Researcher: The target is a bacterial FAS1 domain-containing protein.

Target sequence: MIKATNYNILFFTLLMSTMGFAQKYTKTDSSEIARKWNKTTFYSSKSFAENIAEVPNFTILKKNLELGLSGKAIEDEEMVTVFAMTNNGYEELQSVKDSIFDITVAANRLAIIKYHVIPGRVDSHSIKKAVERTGGIAYFSTLQGVKLGAKEENGELYLVDSLGNTSMISATDFYHKNGIFHIVEGFVLPN

Starting minibinder: MVDLSKMSPDEVIDYIKNMGLPKDIDPAEHVRELVKSAPEAVKEDIYDLHNELVIAAGAAKKQ

Here is the predicted structure of the unmutated complex.
């Protein structure tokens, strides 16, 4: 039985390639992908948390994932894209004395992590295309609930929040067991 | 809720396009629910479609 629901139909544009959809539906993903970043190698066979566990640039993120159920929230998703904030990003956030987002509060730490996680596998090519199609900021839904923006300036991709904070996407297209992740150098907040 | 597990991939995509983005629930939670009930072969395309709908909704609100 089909339930009546409220629809927000924003598109009347006919989608083109139905043949491309059919090929996408076949999953043949047994091969491991390994990619080097600095002195670290990331593996598609590892969870996100496992990939960053021994990386000195992510010690704050690692600690925050271990507190509460933050790491489980990522691992329980079928497929996600994670924007992994480096220690530099956390340190910049902590240096803002009048920040409305106190990271000593556990709920705020979880909210920041969830704000950096979007549904599906969104690689750098897809982000660039989305920014180009919008001509400005491309918005994505997040596990936190508040939309996250992306933009391009001077050939670099940035995350942007509603407060005007930006975070450079410094390295892209690393794989984990249930998706993809990118490395970001600043902070963005779900407000 | 419609049983997506008994639909072909094309039927699932058409169903989601016609439904659009929900107004009453969190979009990320909504797509999680759709993916849970969908055939494995179409799950990635459901995420792609969801993200396209969100991007388009954000672009339409430009002032």
């Amino acid at each position: 039985m089909i339930k009546a629901t409220n629809y927000n139909i924003l598109f009347f544009t006919l989608l083109m390639s139905t043949m491309g959809f059919a090929q996408k539906y076949t999953k043949t993903d047994s091969s491991e992908i390994a990619r080097k970043w600095n002195k670290t190698t990331f593996y598609s066979s590892k969870s996100f948390a496992e990939n960053i566990a021994e990386v000195p640039n992510f010690t704050i993120l690692k600690k925050n994932l271990e507190l509460g159920l933050s790491g489980k929230a990522i691992e329980d998703e079928e497929m996600v894209t994670v924007f992994a904030m480096t220690n530099n990003g956390y340190e910049e956030l902590q240096s803002v004395k009048d920040s409305i987002f106190d990271i000593t509060v556990a709920a705020n730490r979880l909210a920041i992590i969830k704000y950096h996680v979007i549904p599906g596998r969104v690689d750098s090519h897809s982000i660039k295309k989305a920014v180009e199609r919008t001509g400005g900021i491309a918005y994505f839904s997040t596990l936190q609930g508040v939309k996250l923006g992306a933009k391009e300036e001077n050939g670099e991709l940035y995350l942007v929040d509603s407060l005007g904070n930006t975070s450079m996407i410094s390295a892209t297209d690393f794989y984990h067991k249930n998706g993809i992740f990118h490395i970001v150098e600043g902070f963005v907040l779900p407000n | 809720m419609v049983d997506l597990s008994k639909m072909s991939p094309d039927e699932v995509i058409d169903y989601i396009k016609n439904m659009g983005l929900p107004k009453d629930i969190d979009p990320a939670e909504h797509v999680r629910e759709l993916v849970k009930s969908a055939p494995e072969a179409v799950k990635e395309d459901i995420y792609d479609l969801h993200n396209e709908l969100v991007i388009a909704a954000g672009a339409a609100k430009k002032q």

Modeller: All structures and binding effects discussed here are computed, and none has been measured.

Researcher: What does A41S do to the binder?

Modeller: Predicted affinity falls sharply. A41, in the binder's third helix, has no steady contact with the target, yet with serine there the complex cannot be placed reliably. Serine favors a helix less than alanine does, which might matter, but the contacts do not explain the loss.

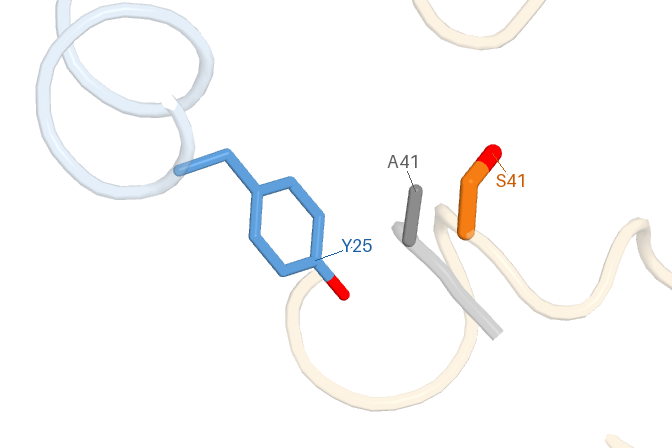
A41S is shown near target Y25, with the old side chain in gray, the new one in orange and target residues in blue. Here and below, any dashes link polar atoms that lie close in one sampled model; the text counts only contacts that most of the models share.

Researcher: And M19Y, in the first helix?

Modeller: It is predicted to be strongly deleterious. Binder M19 also lacks a lasting partner on the target, and the mutant has no dependable binding position. A rigid aromatic ring may fit the binder's fold less well than flexible methionine, though the contacts offer no evidence on this.

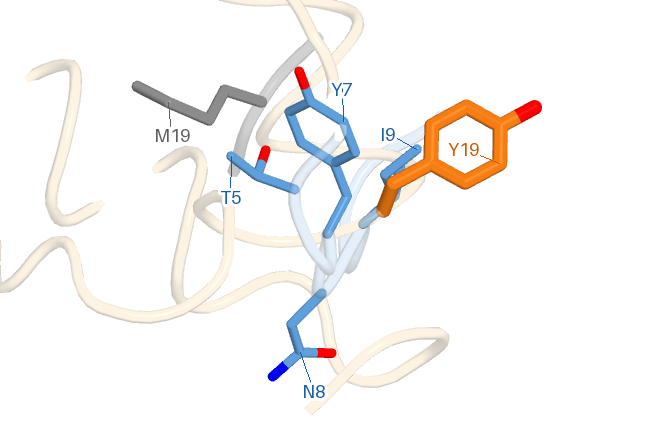
M19Y is overlaid on the parent's pose, near target T5, Y7, N8 and I9.

Researcher: How does K62Q fare, near the end of the third helix?

Modeller: This edit is computed to be favorable. The lysine only grazes target T134, G135 and G136. With glutamine the binder shifts, and the new side chain hydrogen-bonds to the backbone of target I137 while resting against I137 and Y139. An amide suits exposed backbone, so it plausibly anchors a loosely attached helix end. This mutant becomes the parent sequence.

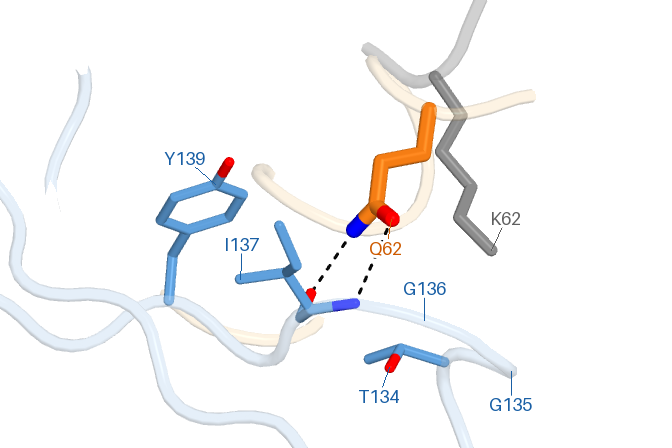
K62Q is shown with target T134, G135, G136, I137 and Y139.

Researcher: What about R32K+A59E?

Modeller: The pair is far inferior by the score. In the parent sequence, R32 in the second helix lies against target E77 and forms a salt bridge with it, while A59 in the third helix touches target T134. The mutant's placement is uncertain. Lysine keeps the charge but lacks arginine's broad, flat tip, and glutamate puts bulk and charge where a methyl group sat. Either could be responsible.

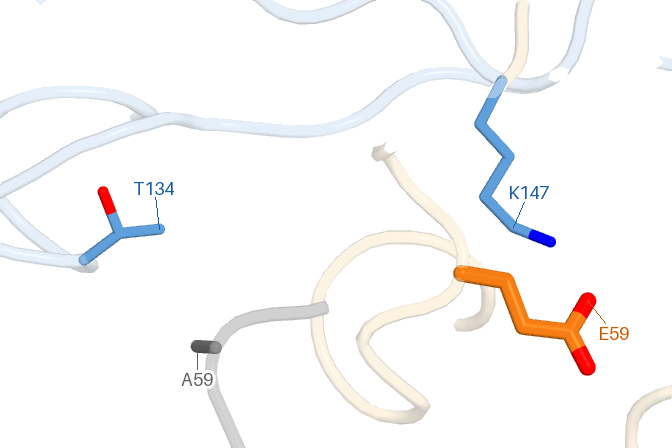
A59E is overlaid on the parent's pose, with target T134 and K147.

Researcher: What happens with V35I?

Modeller: Predicted affinity drops steeply. V35, in the binder's second helix, sits against target E78, and with isoleucine no trustworthy arrangement emerges. Both side chains are branched and nonpolar, so I would infer that there is little room for the extra carbon.

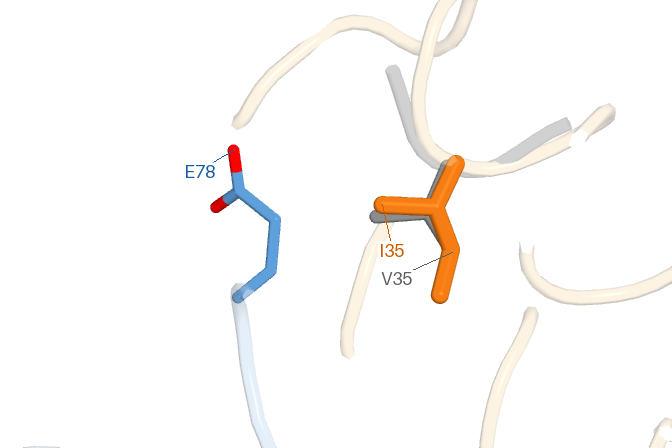
V35I is overlaid on the parent's pose, beside target E78.

Researcher: And the same exchange in the third helix, V54I?

Modeller: It is computed to be highly unfavorable. Binder V54 nestles against target F140 and K147, whose ring and long carbon chain suit a compact nonpolar partner. The mutant cannot be positioned with confidence. A larger branched residue may hold the helix away from this surface.

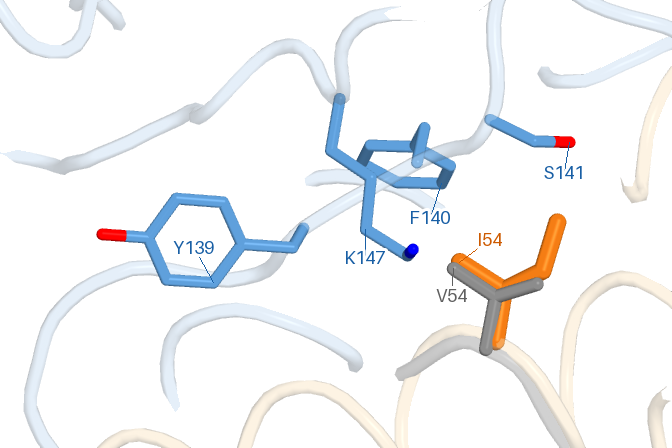
V54I is overlaid on the parent's pose, among target Y139, F140, S141 and K147.

Researcher: What is the result for A28S?

Modeller: By the score, it is much inferior to the parent sequence. A28, in the binder's second helix, lightly brushes target P119, S141, T142 and L143. Serine leaves the binding position unresolved. Its hydroxyl may be poorly satisfied beside proline and leucine, where alanine needs no hydrogen-bond partner.

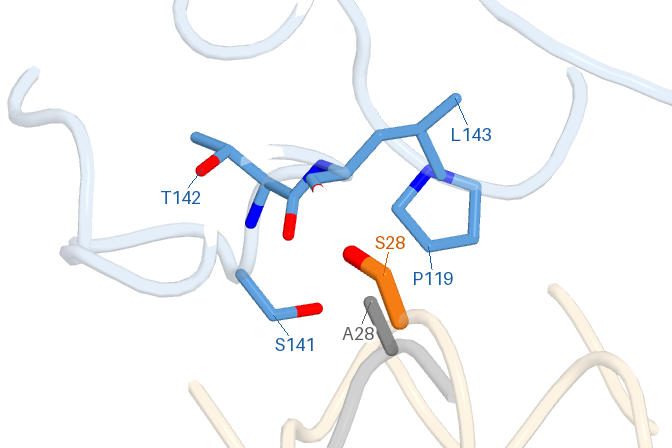
A28S is overlaid on the parent's pose, with target P119, S141, T142 and L143.

Researcher: How about N51Q?

Modeller: A large fall in affinity is predicted. N51, midway along the binder's third helix, hydrogen-bonds to the backbone of target P119. Glutamine instead bonds to the backbone of target Y139 and leans on F140, and the binder shifts. Binder A28 gains contact with target P119, but binder I55 loses target F140 and binder A59 loses target T134. The longer amide seems to find its new partner at the expense of the helix's fit.

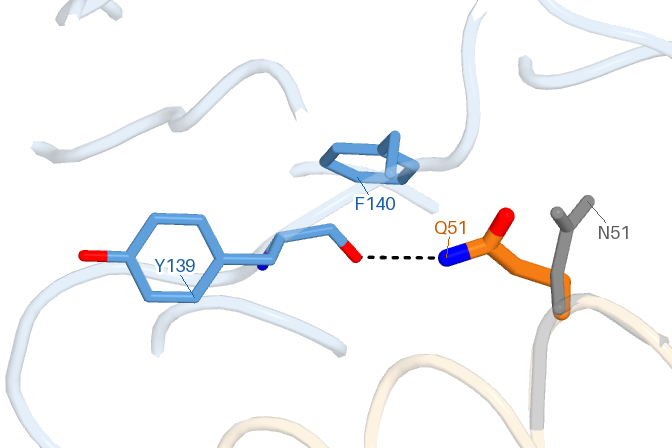
N51Q is shown with target Y139 and F140, the old binder overlaid on the new pose.

Researcher: What does A28R give?

Modeller: It is predicted to be severely deleterious. Alanine's light contact with target P119 and S141 to L143 gives way to a complex with no reliable geometry. Arginine is much larger as well as charged. Taken with the serine result, this suggests a spot that prefers something small and nonpolar.

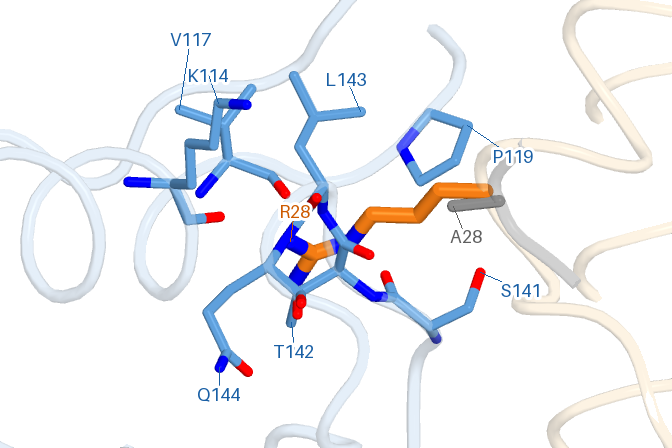
A28R is overlaid on the parent's pose, with target K114, V117, P119, S141, T142, L143 and Q144.

Researcher: And G58E, in the third helix?

Modeller: Predicted affinity rises. Glycine scarcely reaches target Y139, whereas glutamate lies against both Y139 and K147 of the target. The binder shifts, and its I55 and A59 lose their contacts with target A130 and T134, respectively. The gain may come from filling vacant space, bringing an acid near a lysine, or replacing glycine with a better helix former. The parent sequence now carries G58E and K62Q.

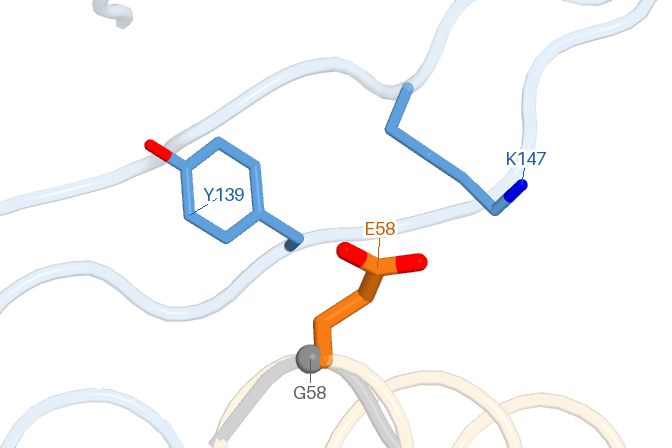
G58E is shown with target Y139 and K147, the old binder overlaid on the new pose.

Researcher: What comes of K61E+Q62R?

Modeller: This mutant is superior by the score. Binder position 61 has no steady target contact as either lysine or glutamate. At 62, glutamine's hydrogen bond to the backbone of target I137 is replaced by arginine lying against target Y139 and hydrogen-bonding to it, a natural pairing of two flat groups. Binder E58 also gains a salt bridge with target K147, and binder A28 now meets target L143. Arginine makes the direct contact, but K61E might help by altering the nearby charge, so neither earns the credit alone. Both join the parent sequence.

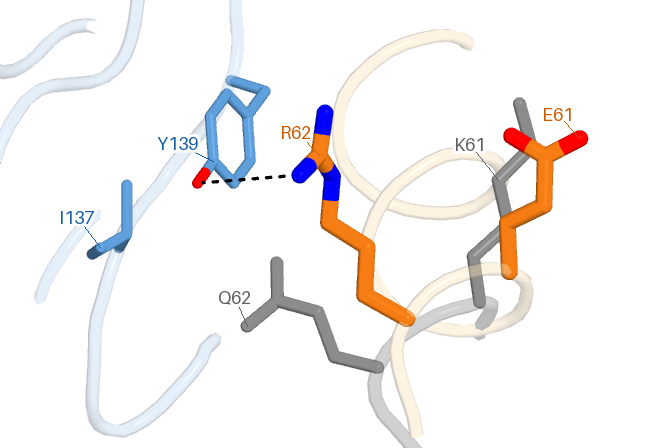
Q62R and K61E are shown with target I137 and Y139.

Researcher: How does V31A+R62A compare?

Modeller: The combination is computed to be very unfavorable. V31, in the binder's second helix, rests on target P119, and R62 holds target Y139. Neither alanine keeps a steady contact, and the binder moves. Its A28 trades target L143 for P119, its Y47 gains contact with target E78 but loses a hydrogen bond to the backbone of target M79, and its V54 leaves target S141. Shortening both side chains probably removes support at separate parts of the interface, though their shares of the loss are unknown.

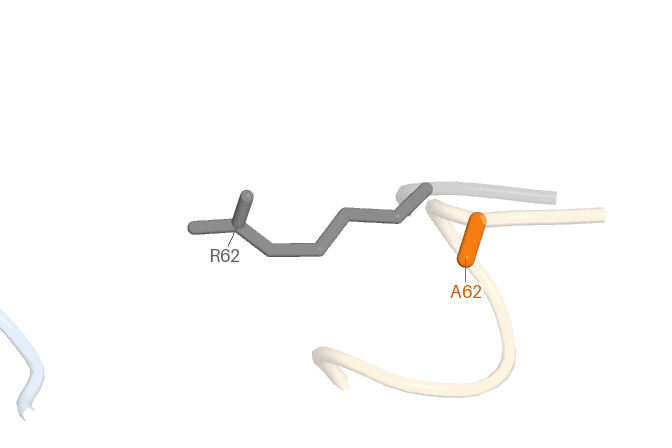
R62A is shown with the old binder overlaid on the new pose, and no target residue is close enough to be drawn.

Researcher: What about K43E+E44L, early in the third helix?

Modeller: Predicted affinity falls a long way. Binder K43 forms a salt bridge with target E78, while binder E44 forms one with target R121 and touches M79. The mutant has no credible binding position. Glutamate at 43 would face a like charge, and leucine at 44 could suit methionine but cannot pair with arginine. Lost charge matching is a likely cause, without singling out either edit.

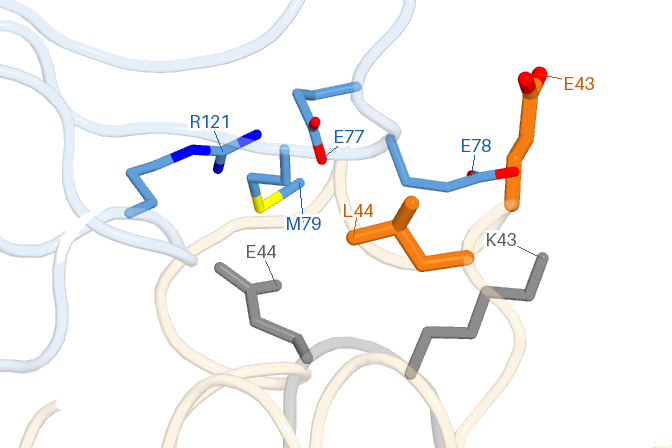
E44L and K43E are overlaid on the parent's pose, with target E77, E78, M79 and R121.

Researcher: And K43R+Y47T?

Modeller: Together they are predicted to be heavily deleterious. Binder K43 pairs with target E78, and binder Y47, a turn further along, covers target M79, P119 and G120 while hydrogen-bonding to the M79 backbone. The mutant's position is again uncertain. Arginine retains the positive charge, whereas threonine has neither tyrosine's reach nor its ring. That makes Y47T my main suspect, but K43R is not cleared.

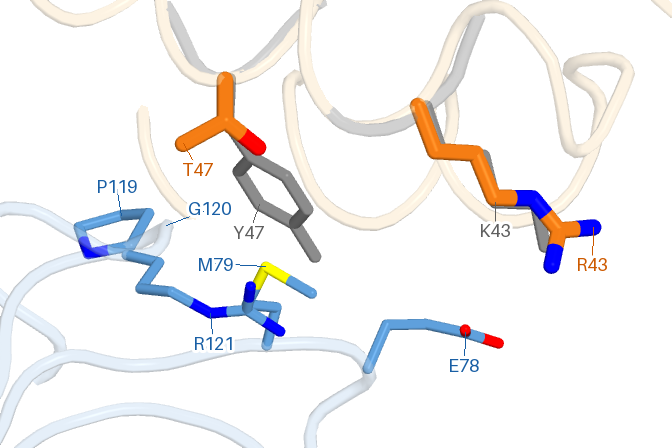
Y47T and K43R are overlaid on the parent's pose, with target E78, M79, P119, G120 and R121.

Researcher: What does R32Q+E52Y do?

Modeller: It is greatly inferior by the score. Binder R32 has its salt bridge to target E77, while E52, in the binder's third helix, only skims target R133 in this parent sequence. No convincing complex emerges for the mutant. Glutamine cannot form a salt bridge, and tyrosine replaces an acid near an arginine with a bulky ring. Both mutants at 32 fit a preference for arginine, but each carries another edit, so that remains an inference.

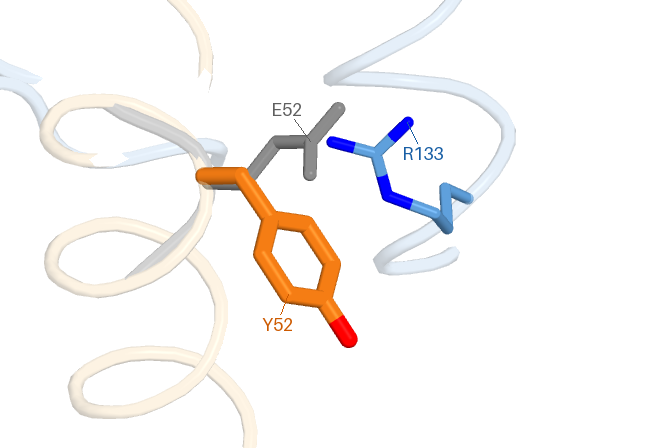
E52Y is overlaid on the parent's pose, beside target R133.

Researcher: Which design is best overall?

Modeller: It is the one with G58E+K61E+K62R relative to the start. Its predicted binding is far better than the starting design's, and its interface is modelled with confidence.

Final sequence: MVDLSKMSPDEVIDYIKNMGLPKDIDPAEHVRELVKSAPEAVKEDIYDLHNELVIAAEAAERQ

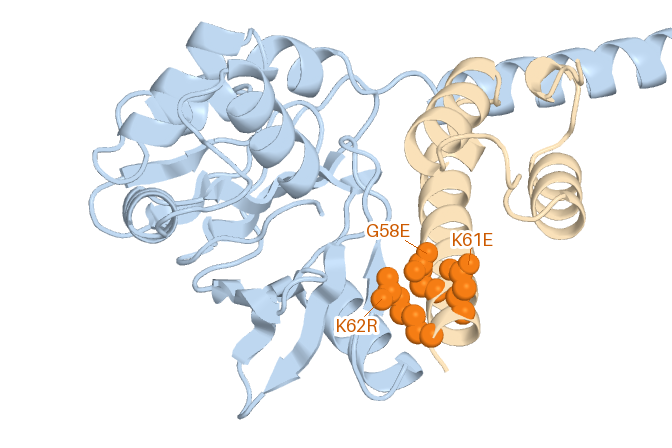
The whole final complex is shown with the target in pale blue, the binder in pale orange and side chains that differ from the start as orange spheres.

Researcher: So what does this target want from a binder?

Modeller: The predictions favor matched charges on its loops, with binder R32 facing target E77, binder K43 facing target E78, and binder E44 facing target R121. They favor an aromatic residue that can hydrogen-bond, binder Y47, across target M79, P119 and G120. Binder N51 supplies a short amide for the target P119 backbone, and binder H50, never varied here, hydrogen-bonds to target S141.

Close-fitting nonpolar residues fill out the interface: binder A28 against target L143, binder V31 against target P119, binder V35 against target E78, and binder V54 and I55 against target F140. The computed gains all come from the end of the third helix, where binder E58 meets target K147 and Y139, and binder R62, introduced alongside E61, engages target Y139.

The predictions argue against enlarging binder positions 35, 51 or 54 and against polar residues at 28. Less certainly, since those edits come in pairs, they discourage breaking the salt bridges or shortening 31, 47 and 62. Even binder M19 and A41, with no steady target contact, are predicted to tolerate their substitutions poorly, so a lack of contacts does not make a position free to change.